Side-Chain Substitutions in a Minibinder for a GRAM Domain-Containing Protein

The target is a GRAM domain-containing protein from Bacillales.

Target sequence: MVVSLEVGENFLVEKTPANLFKGLEAVGGHLTITDKRLIFKAHKLNIQGGTTEILFSDIASIDKASTLKIIPNRMIVKMKDGKEYKFVVYKRDKLVQLITDQLQ

Starting binder sequence: QLSKKEIIEELIFLIQVLKNQGISAEEYVEKLDSEEEKEIAKELIEAMRNPDEKVFAKLGKKYKGDDDSIEDIFYRVYKLQKNQ

Co-folded model of the target and the binder:
């Protein structure tokens, strides 16, 4: 719900609607992007909690994908350890660009 | 090239996302590339509106062909929808 920033950390995007894949489930929630991390807050809590935090330092790459080759709404966050987070977001190209600029 | 399993998973995902956004999924069915995708989407939309284990089991058997994992996908979707 509320994101507490660290010293020197700035919001880039606050609470944009998003879905995060968990198996076959598209978990609805909001994505916040800072100059340090991604924070996904689910609308509904699960056993693992409703918050997923991804530090830019742990990201290997960000890929774009389309749903059924027609809807350009996916960004895939590939972690250095091989784990992937698959998001559906509005303004996908803008968000991917913002994140990629932070990865240097 | 998506496999049949991947197409089914993508349709399940699309319908859930549209539902989460409050958007009618029926509007997007006619934008799908193939009549098979449209048929699967229509059946999934209806099945997910009022989840019934027998309906999902029937759909799993209908679409699995030689891939039993497709039948498991329909069962798992039923479980997800029942709990919403």
């Amino acid at each position: 719900m509320v994101v507490s920033l660290e010293v020197g950390e700035n919001f880039l995007v606050e609470k944009t609607p998003a879905n995060l894949f968990k198996g076959l489930e598209a978990v609805g929630g909001h994505l916040t992007i800072t100059d340090k991390r991604l924070i996904f807050k689910a609308h509904k809590l699960n056993i693992q909690g409703g918050t997923t935090e991804i530090l830019f330092s742990d990201i290997a790459s960000i890929d774009k994908a389309s749903t059924l080759k027609i809807i350009p709404n996916r960004m895939i966050v590939k972690m250095k350890d091989g784990k992937e987070y698959k998001f559906v977001v509005y303004k996908r190209d803008k968000l991917v660009q913002l994140i990629t600029d932070q990865l240097q | 090239q998506l496999s049949k399993k991947e197409i089914i998973e993508e349709l399940i995902f699309l319908i859930q996302v549209l539902k989460n956004q409050g958007i009618s999924a029926e509007e997007y069915v006619e934008k799908l590339d193939s009549e098979e995708e449209k048929e699967i989407a229509k059946e999934l939309i209806e099945a997910m509106r009022n989840p019934d284990e027998k309906v999902f089991a029937k759909l799993g058997k209908k679409y699995k062909g030689d891939d039993d994992s497709i039948e498991d996908i329909f069962y798992r979707v039923y479980k997800l929808q029942k709990n919403q």

All structures and outcomes described here are computed predictions, and none has been measured experimentally.

1. The first mutant changes binder Lys58 to Glu in helix 4. The starting design has no reliable placement on the target, so the lysine has no known partners. The mutant is predicted to associate far more readily and becomes the parent sequence. Glu58 makes no lasting target contact, so any benefit is presumably indirect, perhaps through charge or folding.

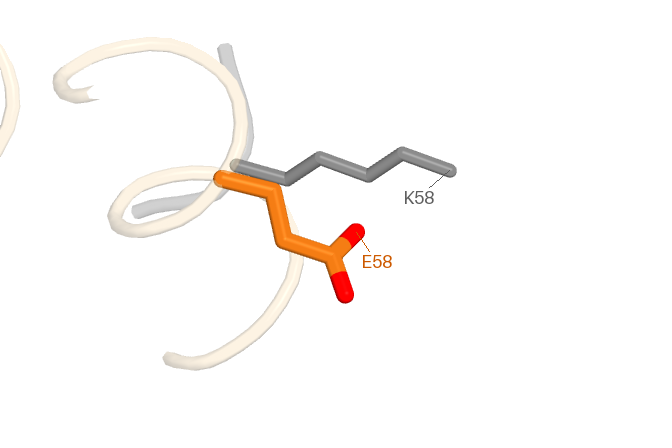
Lys58 to Glu, with no target residue near enough to draw; close-ups show old side chains in gray, new ones in orange and target residues in blue. These views use one predicted model apiece and draw its polar contacts as dashes; the description keeps to bonds found in a majority of the models.

2. Binder Leu80, which rests against target Glu25 from helix 5, becomes Pro. Modelled with the target, this mutant appears a much weaker binder and is discarded. It has no dependable pose. Proline lacks a backbone amide hydrogen and probably distorts the helix.

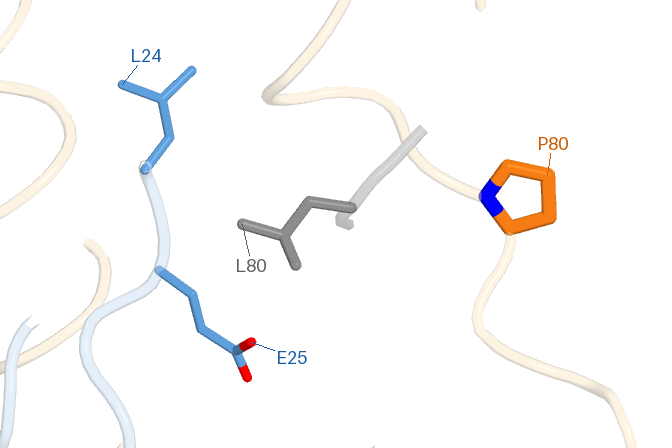
Leu80 to Pro, overlaid on the earlier design's pose, with target Leu24 and Glu25.

3. Binder Leu14, in helix 1, packs against target Ile70 and Ile71 and is changed to Phe. Predicted binding falls, and leucine stays. The ring keeps Ile71 but trades Ile70 for Thr67 and Leu68, suggesting that this hydrophobic loop accommodates the smaller side chain better.

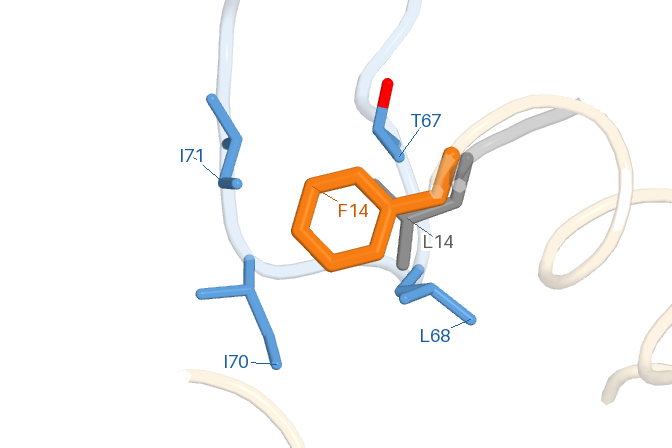
Leu14 to Phe, with target Thr67, Leu68, Ile70 and Ile71.

4. Helix 1 receives two substitutions, Glu9 to Tyr and Gln16 to Arg. Glu9 grazes target Leu24, while Gln16 hydrogen-bonds to the backbone of target Leu24 and Ala26 and packs against Glu25 and Ala26. The model suggests greatly loosened binding, and both are rejected. No reliable pose emerges. Losing the glutamine's hydrogen bonds is a plausible cause, but the tyrosine may also contribute.

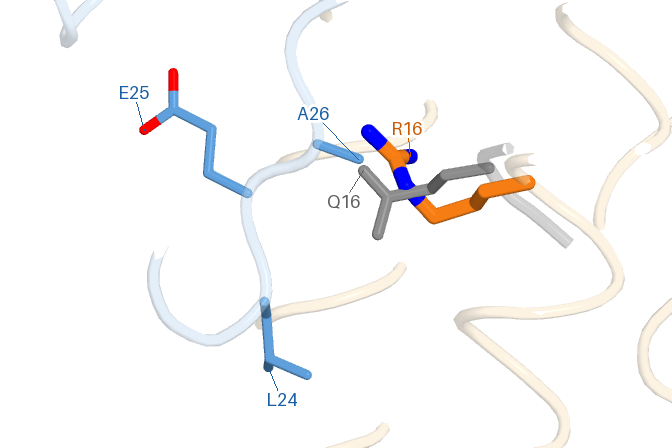
Gln16 to Arg, with target Leu24, Glu25 and Ala26.

5. Binder Gln21, in helix 1, lies against target Tyr90 and is replaced by Phe. This mutant is predicted to associate more readily and becomes the parent sequence. The ring touches target Pro17, Ala18 and Val88 as well as Tyr90, and binder Asn20 now meets target Asn19. A hydrophobic side chain probably covers this largely nonpolar patch better than an amide.

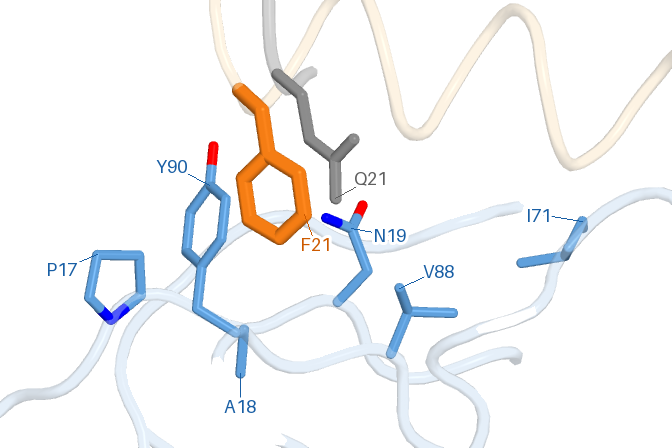
Gln21 to Phe, with target Pro17, Ala18, Asn19, Ile71, Val88 and Tyr90.

6. This mutant combines Glu10 to Asp in helix 1 with Ile23 to Glu in a loop. Glu10 packs against target Leu68 and Ile70 and forms a salt bridge with Arg74; Ile23 only brushes target Tyr90. The modelled mutant appears a stronger binder, and both substitutions enter the parent sequence. Asp10 keeps the salt bridge, packs against Thr67 and Leu68, and hydrogen-bonds to the Leu68 backbone, while Glu23 hydrogen-bonds to Tyr90. Binder Tyr28 reaches target Ile71, although some packing by binder Phe13, Leu14 and Val17 is lost. Either new hydrogen bond could account for the gain.

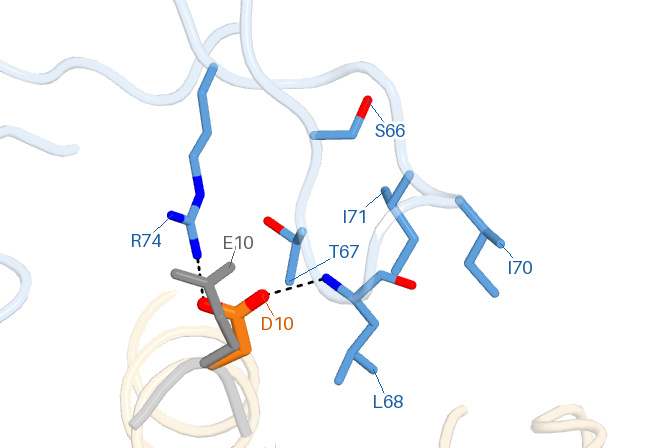
Glu10 to Asp, with target Ser66, Thr67, Leu68, Ile70, Ile71 and Arg74.

7. Binder Val77, in helix 5, lightly touches target Leu24 and is shortened to Ala. Predicted binding falls, so valine remains. Alanine still grazes Leu24, which gains binder Ile12 as a partner and loses Arg76. The smaller side chain may support local packing less well.

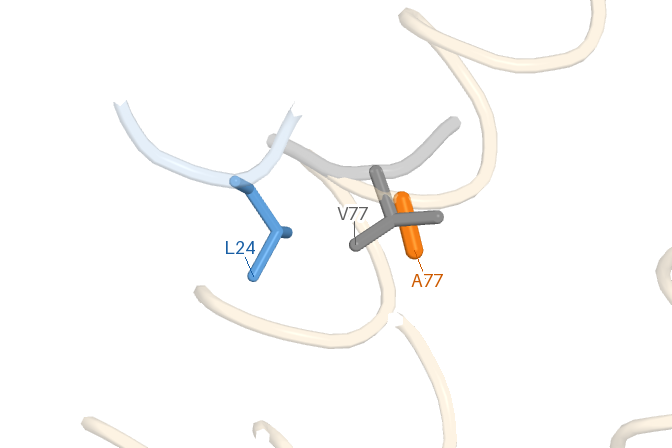
Val77 to Ala, with target Leu24.

8. Binder Leu18, in helix 1, has no persistent target contact and becomes Ala. The model suggests essentially unchanged binding, and the parent sequence stands. Ala18 also stays clear of the target. Binder Leu14 loses its contact with target Ile71, apparently at little cost.

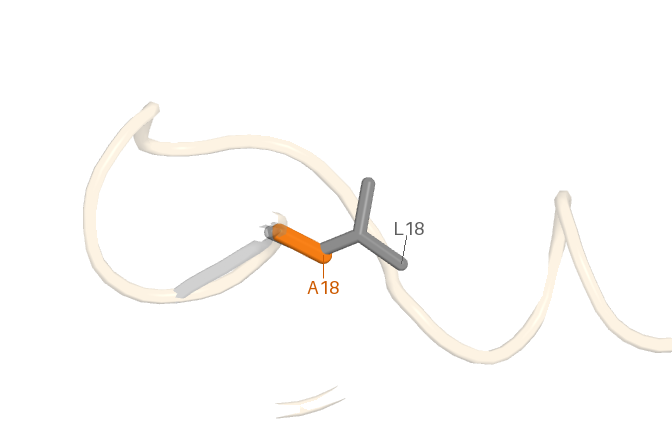
Leu18 to Ala, with no target residue in drawing range.

9. Binder Lys4, early in helix 1 and without a steady target partner, becomes Met. The mutant is predicted to associate about as readily as the parent sequence and is not adopted. Binder Val77 settles against target Leu24, but Met4 finds no partner, which probably explains the tolerance.

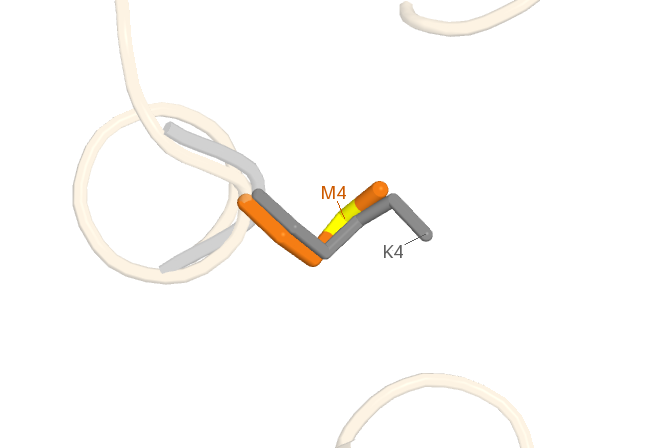
Lys4 to Met, with no target residue close enough to show.

10. Binder Gln1, in the N-terminal loop, skims target Lys69 and is changed to Ser. In the model this mutant seems no different as a binder, and glutamine stays. Serine skims the same lysine, so this slight contact appears to accept either polar side chain.

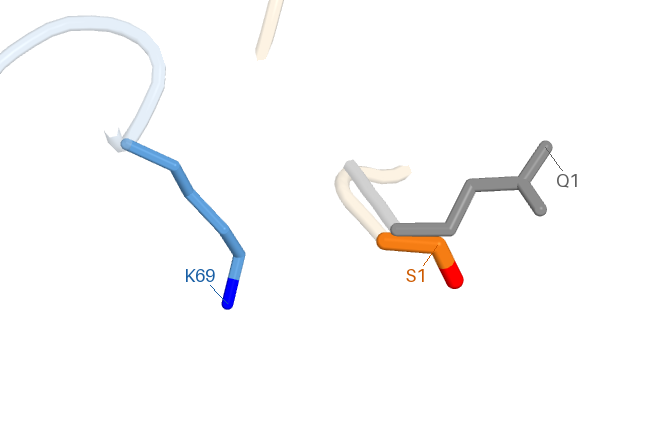
Gln1 to Ser, with target Lys69.

11. Binder Ala41, in helix 3, has no lasting target contact and becomes Gly. Predicted binding stays about level, and alanine is retained. Gly41 makes no steady contact either. Glycine often destabilizes helices, but no cost is evident here.

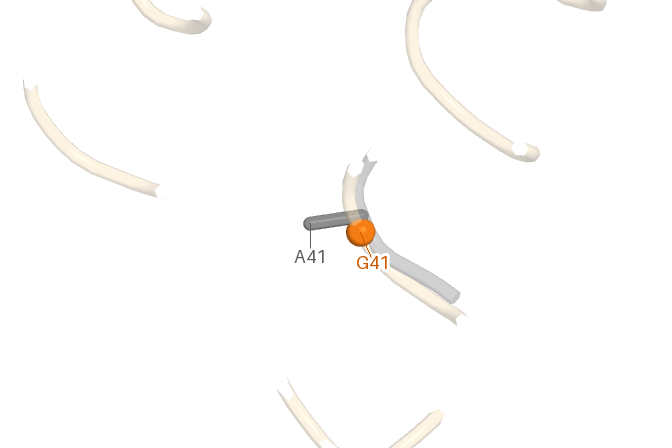
Ala41 to Gly, with no target residue near enough to draw.

12. Binder Asp10 returns to Glu, together with Gln84 to Met at the C-terminus. Asp10 engages target Thr67, Leu68 and Arg74, whereas Gln84 grazes target Glu25. The model suggests looser binding, and neither is kept. Glu10 preserves the salt bridge and backbone hydrogen bond but loses Thr67. Met84 packs against Glu25, binder Phe13 shifts from target Glu25 to Gly23, and binder Leu14 leaves Ile71. The shorter acid may fit better, although both comparisons at position 10 involve a second substitution.

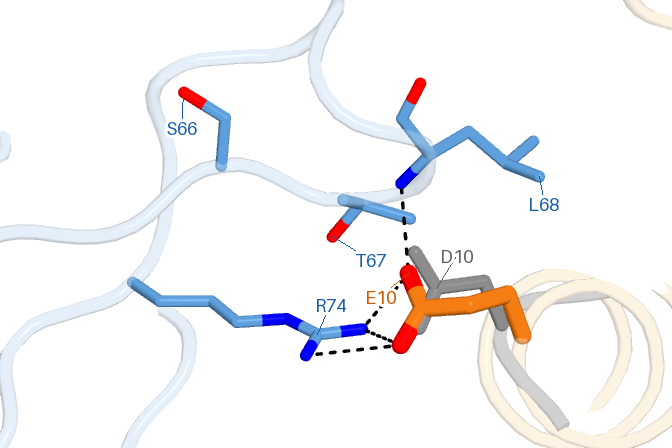
Asp10 to Glu, with target Ser66, Thr67, Leu68 and Arg74.

13. Binder Glu36, in helix 3, has no steady target partner and is replaced by Phe. The mutant is predicted to associate far less readily and is discarded. Phe36 has no partner either, so contacts do not explain the result; altered charge or folding might.

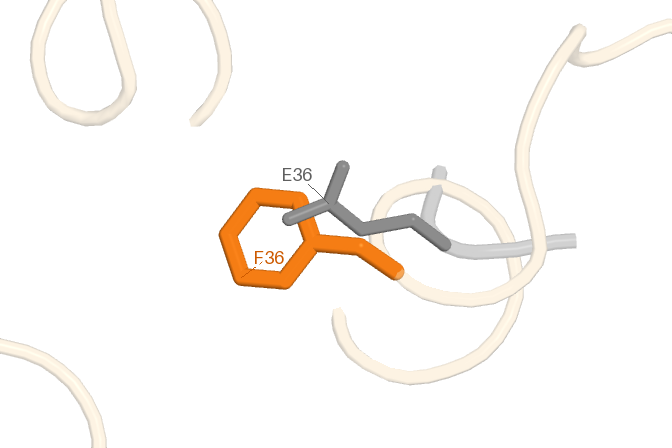
Glu36 to Phe, with no target residue in drawing range.

14. Binder Ile12, in helix 1, brushes target Leu24 and becomes Leu. The modelled mutant appears a weaker binder, so isoleucine stays. Leu12 loses the contact, and binder Phe13 moves from Leu24 to target Ala26 and Val88, while binder Val77 packs against Leu24. Isoleucine's branching may help position the neighboring ring.

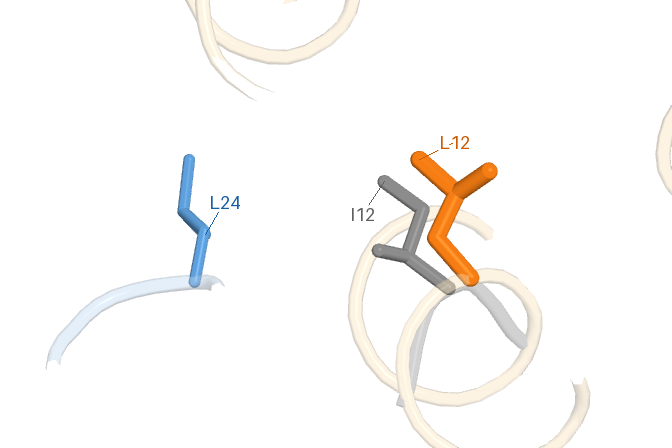
Ile12 to Leu, with target Leu24.

15. Binder Leu14, now resting against target Ile71, is changed to Arg. Predicted binding falls sharply, and leucine is retained. Arginine packs against Ile70 and Ile71 and hydrogen-bonds to the Ile70 backbone, and binder Ile73 reaches target Leu24. However, binder Asp10 loses Thr67 and its hydrogen bond to Leu68, and binder Leu2 also leaves Leu68. Like phenylalanine, arginine may be too large here, and it brings charge to a hydrophobic loop.

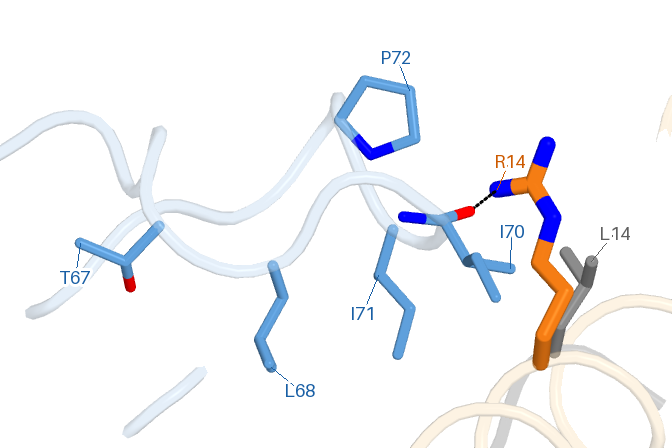
Leu14 to Arg, with target Thr67, Leu68, Ile70, Ile71 and Pro72.

16. Gln1 to Ser is paired with Glu46 to Lys in helix 3. Binder Gln1 skims target Lys69, and Glu46 has no lasting contact. The model suggests little change in binding, and the parent sequence stands. Neither new residue steadily touches the target, which may be why even a charge reversal is tolerated.

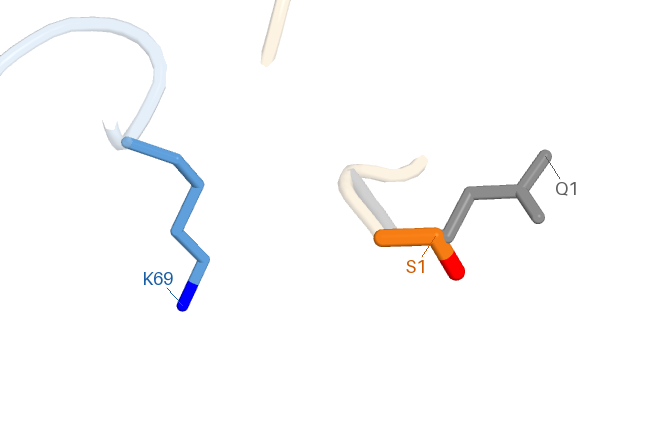
Gln1 to Ser in the double mutant, with target Lys69.

17. Binder Phe21, covering target Pro17, Ala18, Val88 and Tyr90, becomes Met. The mutant is predicted to associate about as readily as the parent sequence, which keeps phenylalanine. Methionine retains all these partners except Val88, suggesting that hydrophobic coverage matters more than aromaticity.

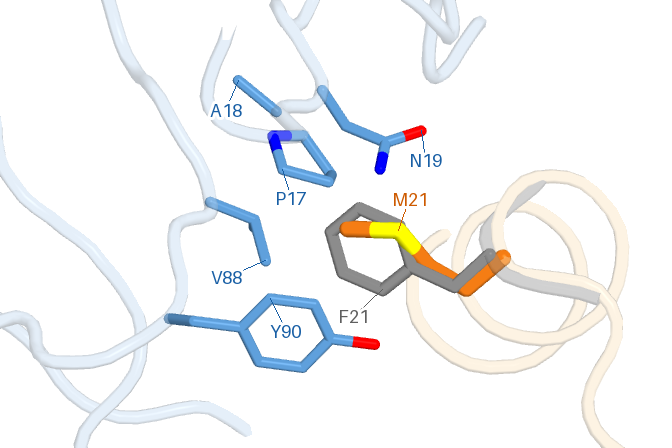
Phe21 to Met, with target Pro17, Ala18, Asn19, Val88 and Tyr90.

The best design overall is mutant 6, carrying Glu10 to Asp, Gln21 to Phe, Ile23 to Glu and Lys58 to Glu. It has a confidently modelled interface and is predicted to bind far better than the starting design.

Final binder sequence: QLSKKEIIEDLIFLIQVLKNFGESAEEYVEKLDSEEEKEIAKELIEAMRNPDEKVFAELGKKYKGDDDSIEDIFYRVYKLQKNQ

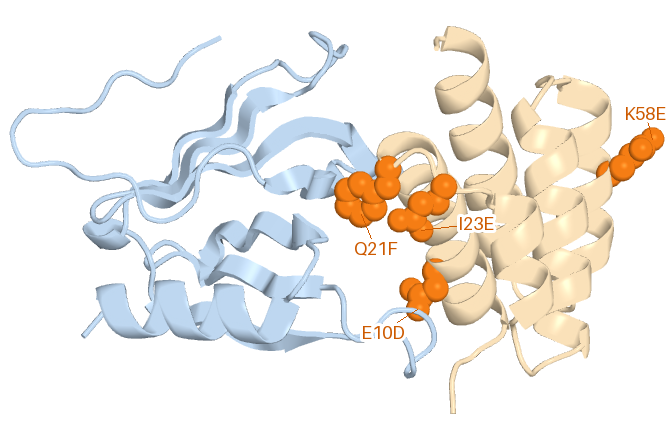
The final complex, with the target in pale blue, the binder in pale orange and side chains that differ from the start as orange spheres.

The predictions favor a binder whose first helix carries most of the interface. On one side, they favor an acid at position 10, tentatively Asp, pairing with target Arg74 and the Leu68 backbone. Binder leucines at 2, 11 and 14, with Tyr28, meet the target loop from Leu68 to Ile71. On the other side, Gln16 and Asn20 offer amides to the target backbone at Leu24 and Ala26, while binder Phe13, Arg76 and Leu80 pack around target Leu24 and Glu25. Position 21 suits a large hydrophobic residue, Phe or Met, against target Pro17, Ala18 and Tyr90, and binder Glu23 adds a hydrogen bond to that tyrosine. Several of these assignments rest on modelled contacts alone.

The predictions also favor keeping Ile12 and Val77, along with Glu36 and Glu58, although the two glutamates make no steady target contact. They disfavor bulky or charged replacements for Leu14, proline at position 80, and the combination of Tyr9 with Arg16.